Our target was a bacterial protein containing a polymerase nucleotidyl transferase domain, and the sequence used may cover just one domain of it. The site lay along a helix rich in acidic and aromatic side chains, and extended onto a neighbouring strand and nearby loops.

Here is the target: MTDQQTNDILIELKNKILQKYKLTEMRLFGSRARGDSGRHSDIDIFVRISDVNRATEEAVFDLAYETELAYNCLIDIFVFDDKALGGIHFWTPVYQNILREGLVI

And here is the starting design, a helical minibinder of 90 residues: MKTKKEKIKEKFERLIELIKNLKNAKLEDNREEMEILPGLVDDLTFELKEIILETEDEKEKEELKEEGLKIVREVRMELMELIKIAAKLQ

The predicted pose of the binder on its target:
Amino acid sequence: MTDQQTNDILIELKNKILQKYKLTEMRLFGSRARGDSGRHSDIDIFVRISDVNRATEEAVFDLAYETELAYNCLIDIFVFDDKALGGIHFWTPVYQNILREGLVI
Amino acid sequence: MKTKKEKIKEKFERLIELIKNLKNAKLEDNREEMEILPGLVDDLTFELKEIILETEDEKEKEELKEEGLKIVREVRMELMELIKIAAKLQ
Repeated sequence: MTDQQTNDILIELKNKILQKYKLTEMRLFGSRARGDSGRHSDIDIFVRISDVNRATEEAVFDLAYETELAYNCLIDIFVFDDKALGGIHFWTPVYQNILREGLVI
Repeated sequence: MKTKKEKIKEKFERLIELIKNLKNAKLEDNREEMEILPGLVDDLTFELKEIILETEDEKEKEELKEEGLKIVREVRMELMELIKIAAKLQ
């Protein structure tokens, strides 16, 4: 999968989430953001959404699943409540890596 | 002879088993397994989606997508929980 295809996929997914939810941030991170690829070069995606609950998470996972089937790719999507990112999550190594190397979409 | 639906069920049963192994690795603070097992889950998930996409009959394919959706939701929820918890163990 090319970098352009990855960007097209991310923009499509972003737009689908925006139709239903208050998406405040989306970032690509991991090997594709660094420009190196592993075996199944999965697409690692971070999203911040206002007022996340179980139904919000399931809907976003459903959109990622449909996108994976449409493009035959693997998406690891990490959904964070915008209000929950204060304090504790700010210090996690995963979140710090996302801030350091993640590409804003 | 196994149907594609049965093959998918077998792969999801293996995914659930790997998720149980991830949960146990977390409880035991087995960081090596916490680093390795998510990749195995991703490999099986990719294989499952390939089986769905290779299905030519559109009605059968849609049934497989719906069954896959239910299981992938559970797998994704467990993987996200693991990432959050593993980060706190650092």

Nothing here was measured; the structures and binding effects are all computational predictions. Each design made one mutation in the parent sequence, meaning the best so far, and only improvements were carried forward.

## Alanine 87 to lysine

Let's begin near the end of the binder's third helix, where Ala87 rested against the target's Thr92. Mutating alanine 87 to lysine gave a predicted loss in affinity. The binder could no longer be placed reliably, so we can only suppose that a long, charged side chain suited this spot poorly.

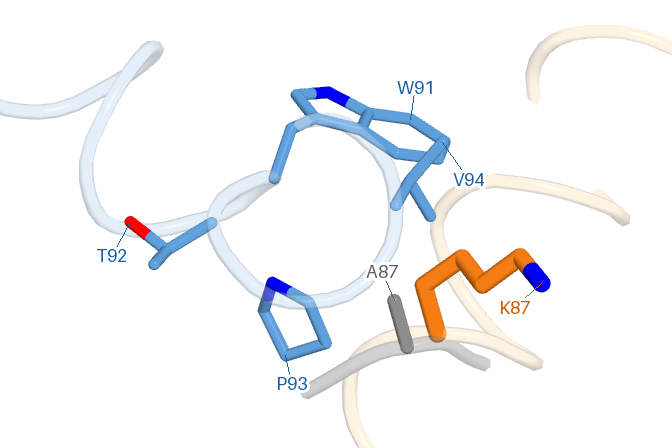
Alanine 87 to lysine, with the old side chain in gray, the new one in orange, and target residues Trp91, Thr92, Pro93 and Val94 in blue. Here and below, any dashes link polar atoms that lie close in one sampled model; the text goes by what most predictions agree on, which may be fewer bonds.

## Methionine 77 to lysine

Midway along the same helix, Met77 lay against the target's Arg54, Glu57 and Phe61. Changing methionine 77 to lysine likely made a looser binder than the parent sequence. No dependable complex emerged, but lysine may have been a poor partner for the phenylalanine ring and the positive arginine.

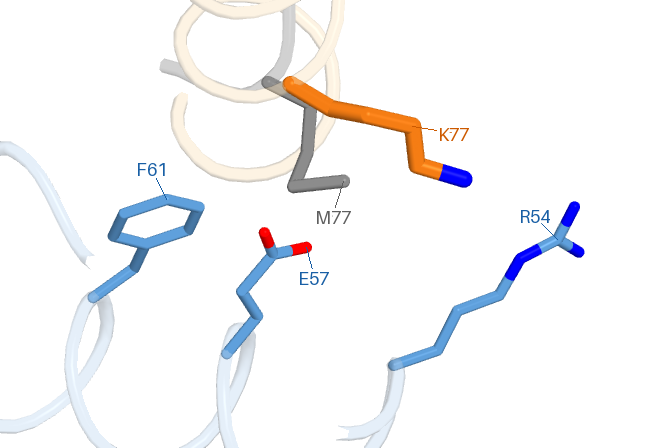
Methionine 77 to lysine, with target residues Arg54, Glu57 and Phe61.

## Aspartate 42 to serine

On the binder's second helix, Asp42 touched the target's Leu74 and sat near its Asp76, another negative charge. With aspartate 42 changed to serine, predicted affinity rose above that of the parent sequence, and the mutation was kept.

The serine found no lasting partner in this model, although binder Phe46 now met target Leu74, and binder Arg76 met target Ile77. Relief of charge repulsion may have helped in this particular sequence, as may the added packing.

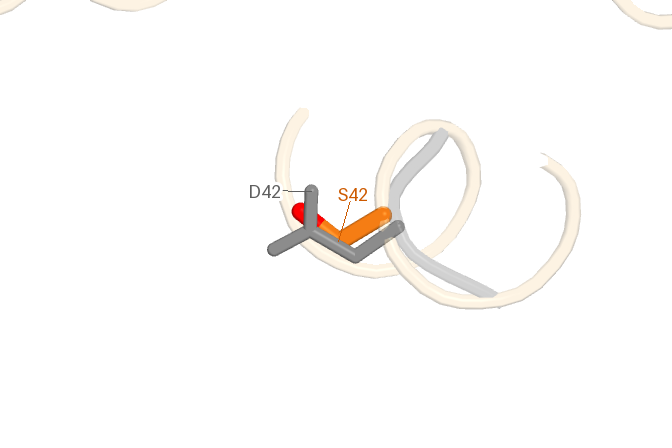
Aspartate 42 to serine, with the old binder laid onto the new pose and no target residue near enough to draw.

## Arginine 76 to isoleucine

Arg76, on the binder's third helix, formed a salt bridge with the target's Glu68, hydrogen-bonded to its backbone at Phe61 and Ile75, and leaned on Phe61 and Ile77. Mutating arginine 76 to isoleucine brought a large loss in computed affinity. The bound arrangement became uncertain, plausibly because a short hydrocarbon side chain could supply neither the charge nor the hydrogen bonds.

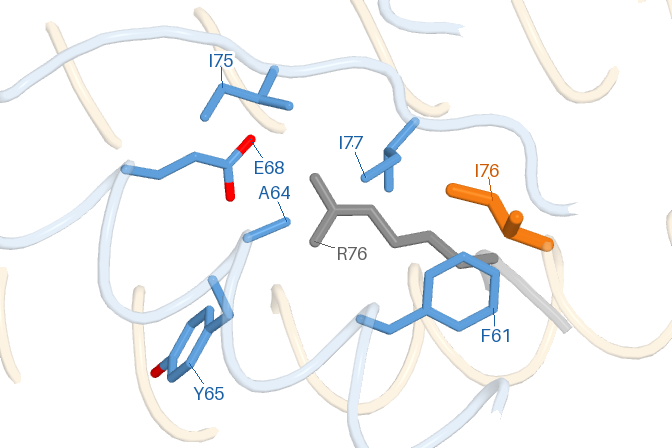
Arginine 76 to isoleucine, with target residues including Phe61, Glu68, Ile75 and Ile77.

## Lysine 65 to leucine

Earlier in that helix, Lys65 made a hydrogen bond involving the backbone with the target's Tyr65, and touched its Leu69. Changing lysine 65 to leucine was predicted to make a much looser binder. There was no trustworthy pose to inspect, and since leucine also offers a backbone and a packing surface, the old contacts did not readily explain the drop.

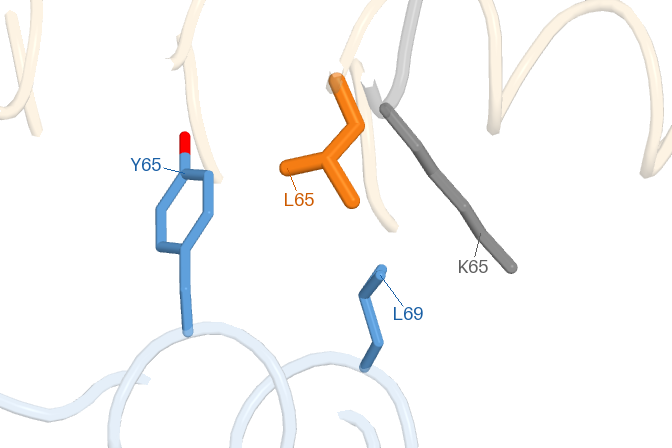
Lysine 65 to leucine, with target residues Tyr65 and Leu69.

## Leucine 69 to lysine

The binder's own Leu69, one turn along, lay against the target's Asp62 and Tyr65, with a backbone hydrogen bond to the latter. With leucine 69 changed to lysine, modelled affinity climbed, and this design became the parent sequence.

Lysine preserved those contacts and added a salt bridge to the target's Glu66. Its carbon chain apparently did leucine's job while its charged tip reached the acid.

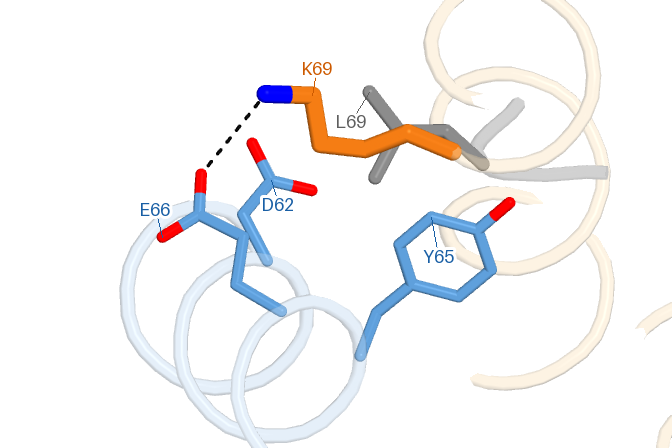
Leucine 69 to lysine, with target residues Asp62, Tyr65 and Glu66.

## Isoleucine 83 to arginine

Toward the far end of the third helix, Ile83 touched Phe78 on the target's strand. Mutating isoleucine 83 to arginine gave a predicted gain in affinity, and it was carried forward.

Arginine still lay against the ring and also formed a salt bridge with the target's Asp76. Notice the likely common thread with position 69: the packing survived, and a complementary charge was added.

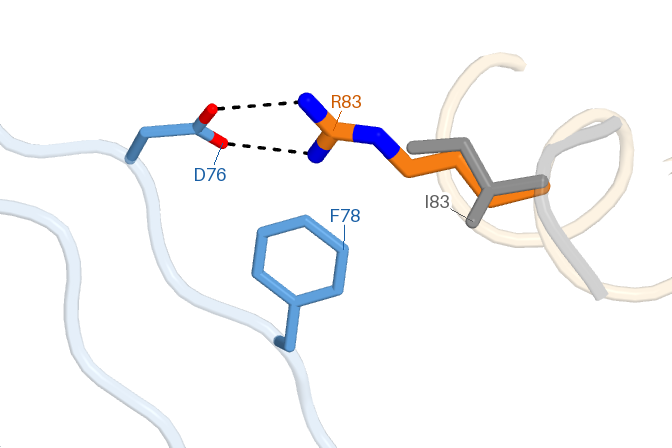
Isoleucine 83 to arginine, with target residues Asp76 and Phe78.

## Alanine 87 to leucine

Now back to the binder's Ala87, beside the target's Thr92. Changing alanine 87 to leucine made predicted binding neither appreciably tighter nor looser, so alanine stayed.

Leucine reached the target's Phe80 and Val94, and binder Met80 also picked up Phe80. There seemed to be room for a larger nonpolar group, but filling it brought no clear benefit.

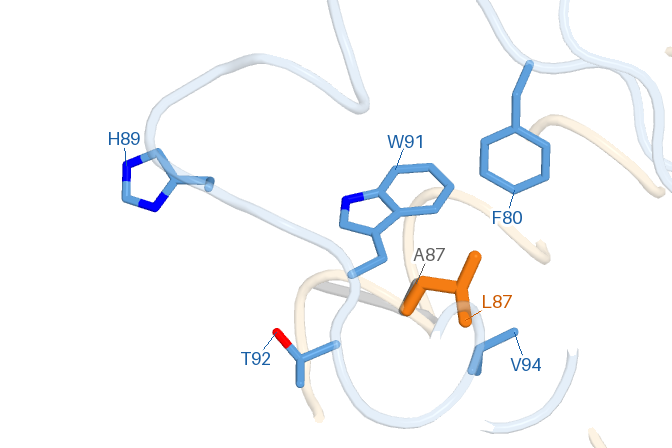
Alanine 87 to leucine, with target residues Phe80, His89, Trp91, Thr92 and Val94.

## Arginine 73 to lysine

Arg73, on the binder's third helix, lay against the target's Glu58 and Asp62 and made a salt bridge with the aspartate. With arginine 73 changed to lysine, expected affinity sank far below that of the parent sequence.

Yet lysine kept the same partners, salt bridge included, and binder Met80 gained contact with target Phe80. The contacts did not explain this result. Perhaps arginine's broad, flat tip engaged the acids better than a single amine could.

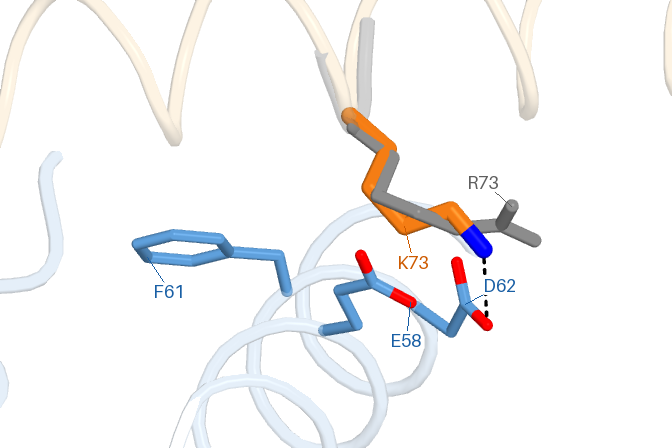
Arginine 73 to lysine, with target residues Glu58, Phe61 and Asp62.

## Valine 72 to tyrosine

Next door, the binder's Val72 sat against the target's Tyr65. Mutating valine 72 to tyrosine produced a large predicted loss in affinity.

The new ring touched the target's Phe61, Ala64, Tyr65 and Glu68, and hydrogen-bonded to Glu68 and the Ile75 backbone. Meanwhile, binder Met77 lost contact with target Glu58, and binder Lys84 lost its salt bridge to target Glu57. The tyrosine may have crowded the spot used by binder Arg76 and shifted the helix.

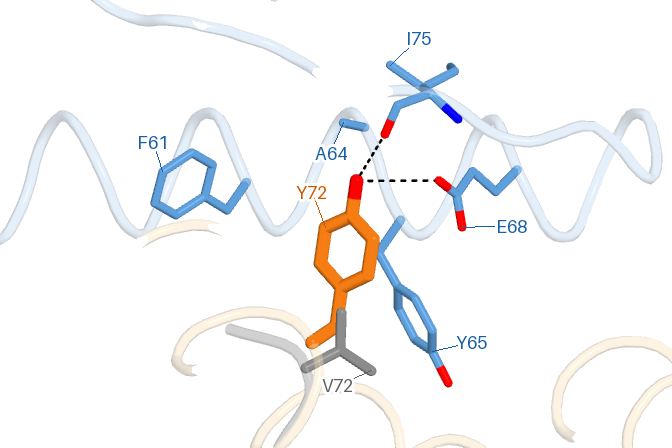
Valine 72 to tyrosine, with target residues Phe61, Ala64, Tyr65, Glu68 and Ile75.

## Lysine 69 to tyrosine

Recall that the binder's Lys69 touched the target's Asp62 and Tyr65 and paired with its Glu66. Changing lysine 69 to tyrosine was predicted to loosen binding.

Tyrosine touched all three residues, and binder Met80 gained target Phe80, but the salt bridge to Glu66 became a hydrogen bond. Since lysine outranked both leucine and tyrosine, positive charge was probably the advantage here.

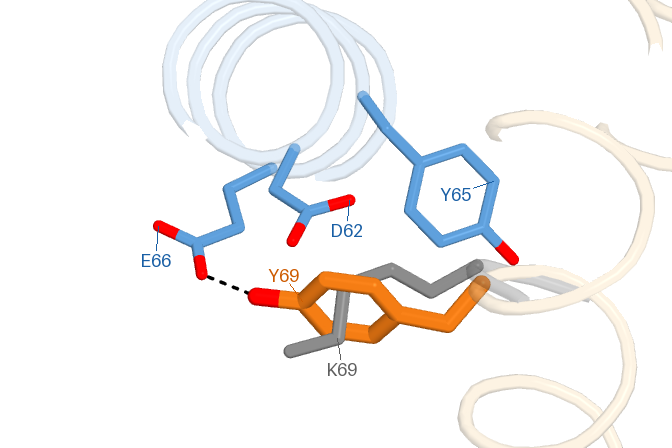
Lysine 69 to tyrosine, with target residues Asp62, Tyr65 and Glu66.

## Leucine 53 to lysine

Over on the second helix, the binder's Leu53 rested on the target's Leu69 and Asn72. With leucine 53 changed to lysine, computed affinity stayed roughly level, and the parent sequence was retained.

Lysine only grazed Asn72, while binder Met80 again met target Phe80. Either the leucine's packing mattered little, or the new contact made up for it.

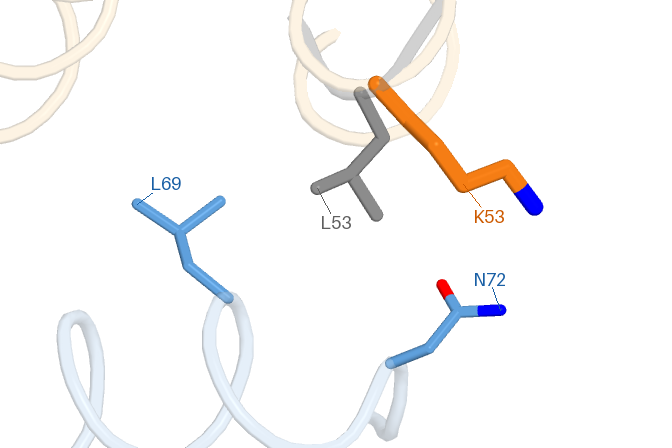
Leucine 53 to lysine, with target residues Leu69 and Asn72.

## Arginine 76 to glutamine

At this stage the binder's Arg76 engaged the target's Phe61, Glu68 and Ile75 backbone. Mutating arginine 76 to glutamine caused a steep loss in modelled affinity.

Glutamine kept the Phe61 contact and the backbone hydrogen bond, but not the salt bridge to Glu68. The binder's Lys69 and Lys84 lost their salt bridges too, and its Met77 left target Glu58. New contacts from binder Arg83 to target Asp44, and from binder Ala87 to target Val94, did not compensate. Together with the isoleucine result, this suggested that arginine's charge and reach helped seat the whole helix.

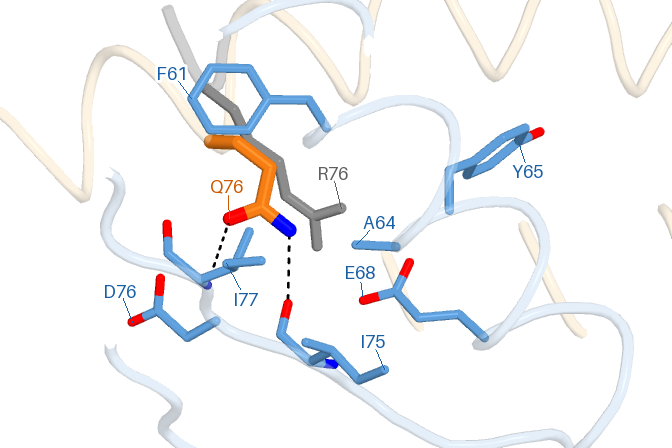
Arginine 76 to glutamine, with target residues including Phe61, Glu68 and Ile75.

## Serine 42 to aspartate

By now, the binder's Ser42 had a hydrogen bond to the target's Asp42. Changing serine 42 to aspartate, the starting residue, left predicted binding about as tight as before, so serine remained.

Aspartate regained the target's Leu74 but sat near the like charges of its Asp42 and Asp76. Serine's earlier advantage may therefore have depended on the surrounding sequence; the contacts did not settle why.

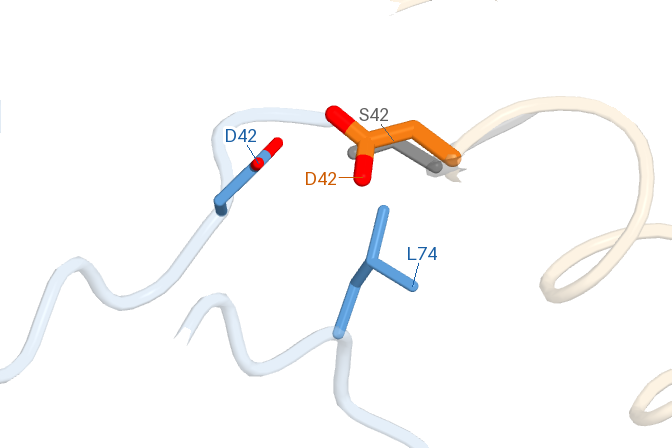
Serine 42 to aspartate, with target residues Asp42 and Leu74.

## Methionine 80 to arginine

Met80, on the binder's third helix, nestled against the target's Phe61 and Phe78. With methionine 80 changed to arginine, predicted affinity fell below that of the parent sequence.

Arginine left both rings for a salt bridge with the target's Glu57. Binder Lys84 lost its own bridge to that glutamate, and binder Ser42 lost its hydrogen bond. The design apparently gave up nonpolar packing merely to exchange one ion pair for another.

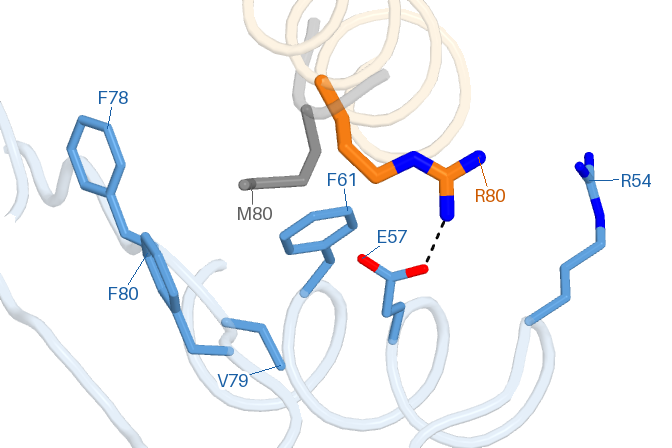
Methionine 80 to arginine, with target residues including Glu57, Phe61 and Phe78.

## Serine 42 to arginine

Consider again the binder's Ser42, hydrogen-bonded to Asp42 in a target loop. Mutating serine 42 to arginine gave a computed loss in affinity.

Arginine lay against that aspartate and formed a salt bridge, so the contacts alone did not account for the loss. With serine and aspartate both tolerated, small size may have mattered more than charge.

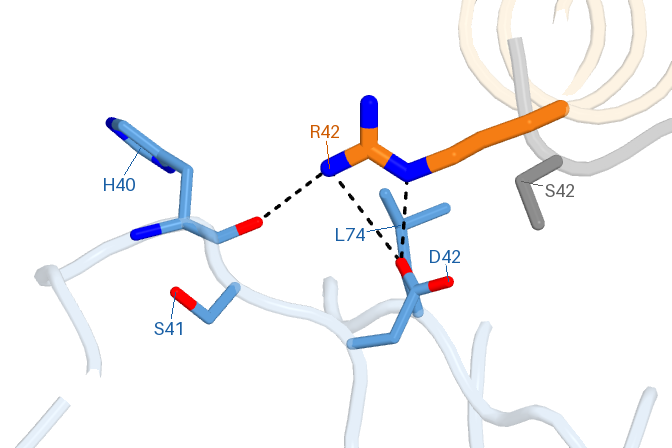
Serine 42 to arginine, with target residues His40, Ser41, Asp42 and Leu74.

## Lysine 84 to methionine

Late in the third helix, the binder's Lys84 formed a salt bridge with the target's Glu57. Changing lysine 84 to methionine was predicted to make a far looser binder.

Methionine merely brushed the target's His89, and binder Ser42 lost its hydrogen bond. Because methionine is also long and flexible, the missing charge was the likeliest cause.

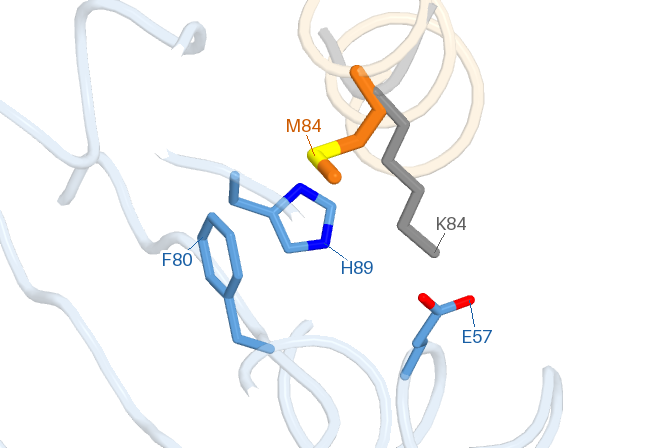
Lysine 84 to methionine, with target residues Glu57, Phe80 and His89.

## What the predictions favored

The best design combined aspartate 42 to serine, leucine 69 to lysine and isoleucine 83 to arginine. It ranked far above the start, with a confidently predicted interface.

Here is its sequence: MKTKKEKIKEKFERLIELIKNLKNAKLEDNREEMEILPGLVSDLTFELKEIILETEDEKEKEELKEEGKKIVREVRMELMELRKIAAKLQ

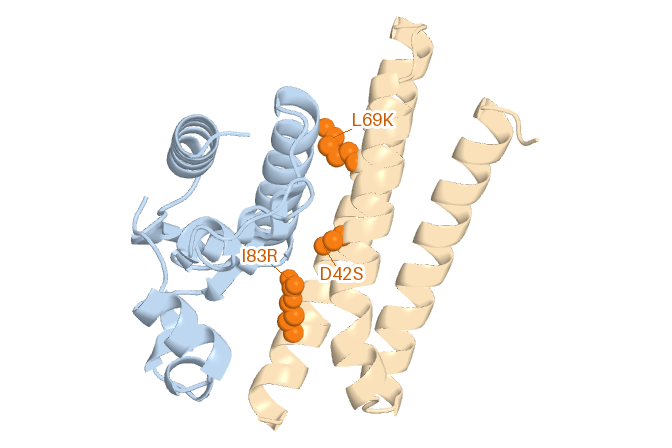
The whole final complex, with the target in pale blue, the binder in pale orange, and side chains that differ from the start as orange spheres.

So what did this target want? The predictions favored an interface carried by the binder's third helix, with long, positive side chains facing the target's acids: Lys69 to Glu66, Arg73 to Asp62, Arg76 to Glu68, Arg83 to Asp76, and Lys84 to Glu57. They also favored keeping the binder's Lys65, for less obvious reasons.

Between those charges, they preferred nonpolar packing, with a compact Val72 against the target's Tyr65, Met77 against its Phe61, and Met80 against its Phe61 and Phe78. The binder's edges were more forgiving, accepting a small residue at 42, leucine or lysine at 53, and alanine or leucine at 87.

The changes to avoid, by these predictions, were removing the positive charges from the third helix, substituting lysine at 73, putting a bulky ring at 72, and adding a long, positive side chain at 42, 77, 80 or 87. Even on this acidic surface, added positive charge was predicted to help only where it reached an acid while preserving the packing already there.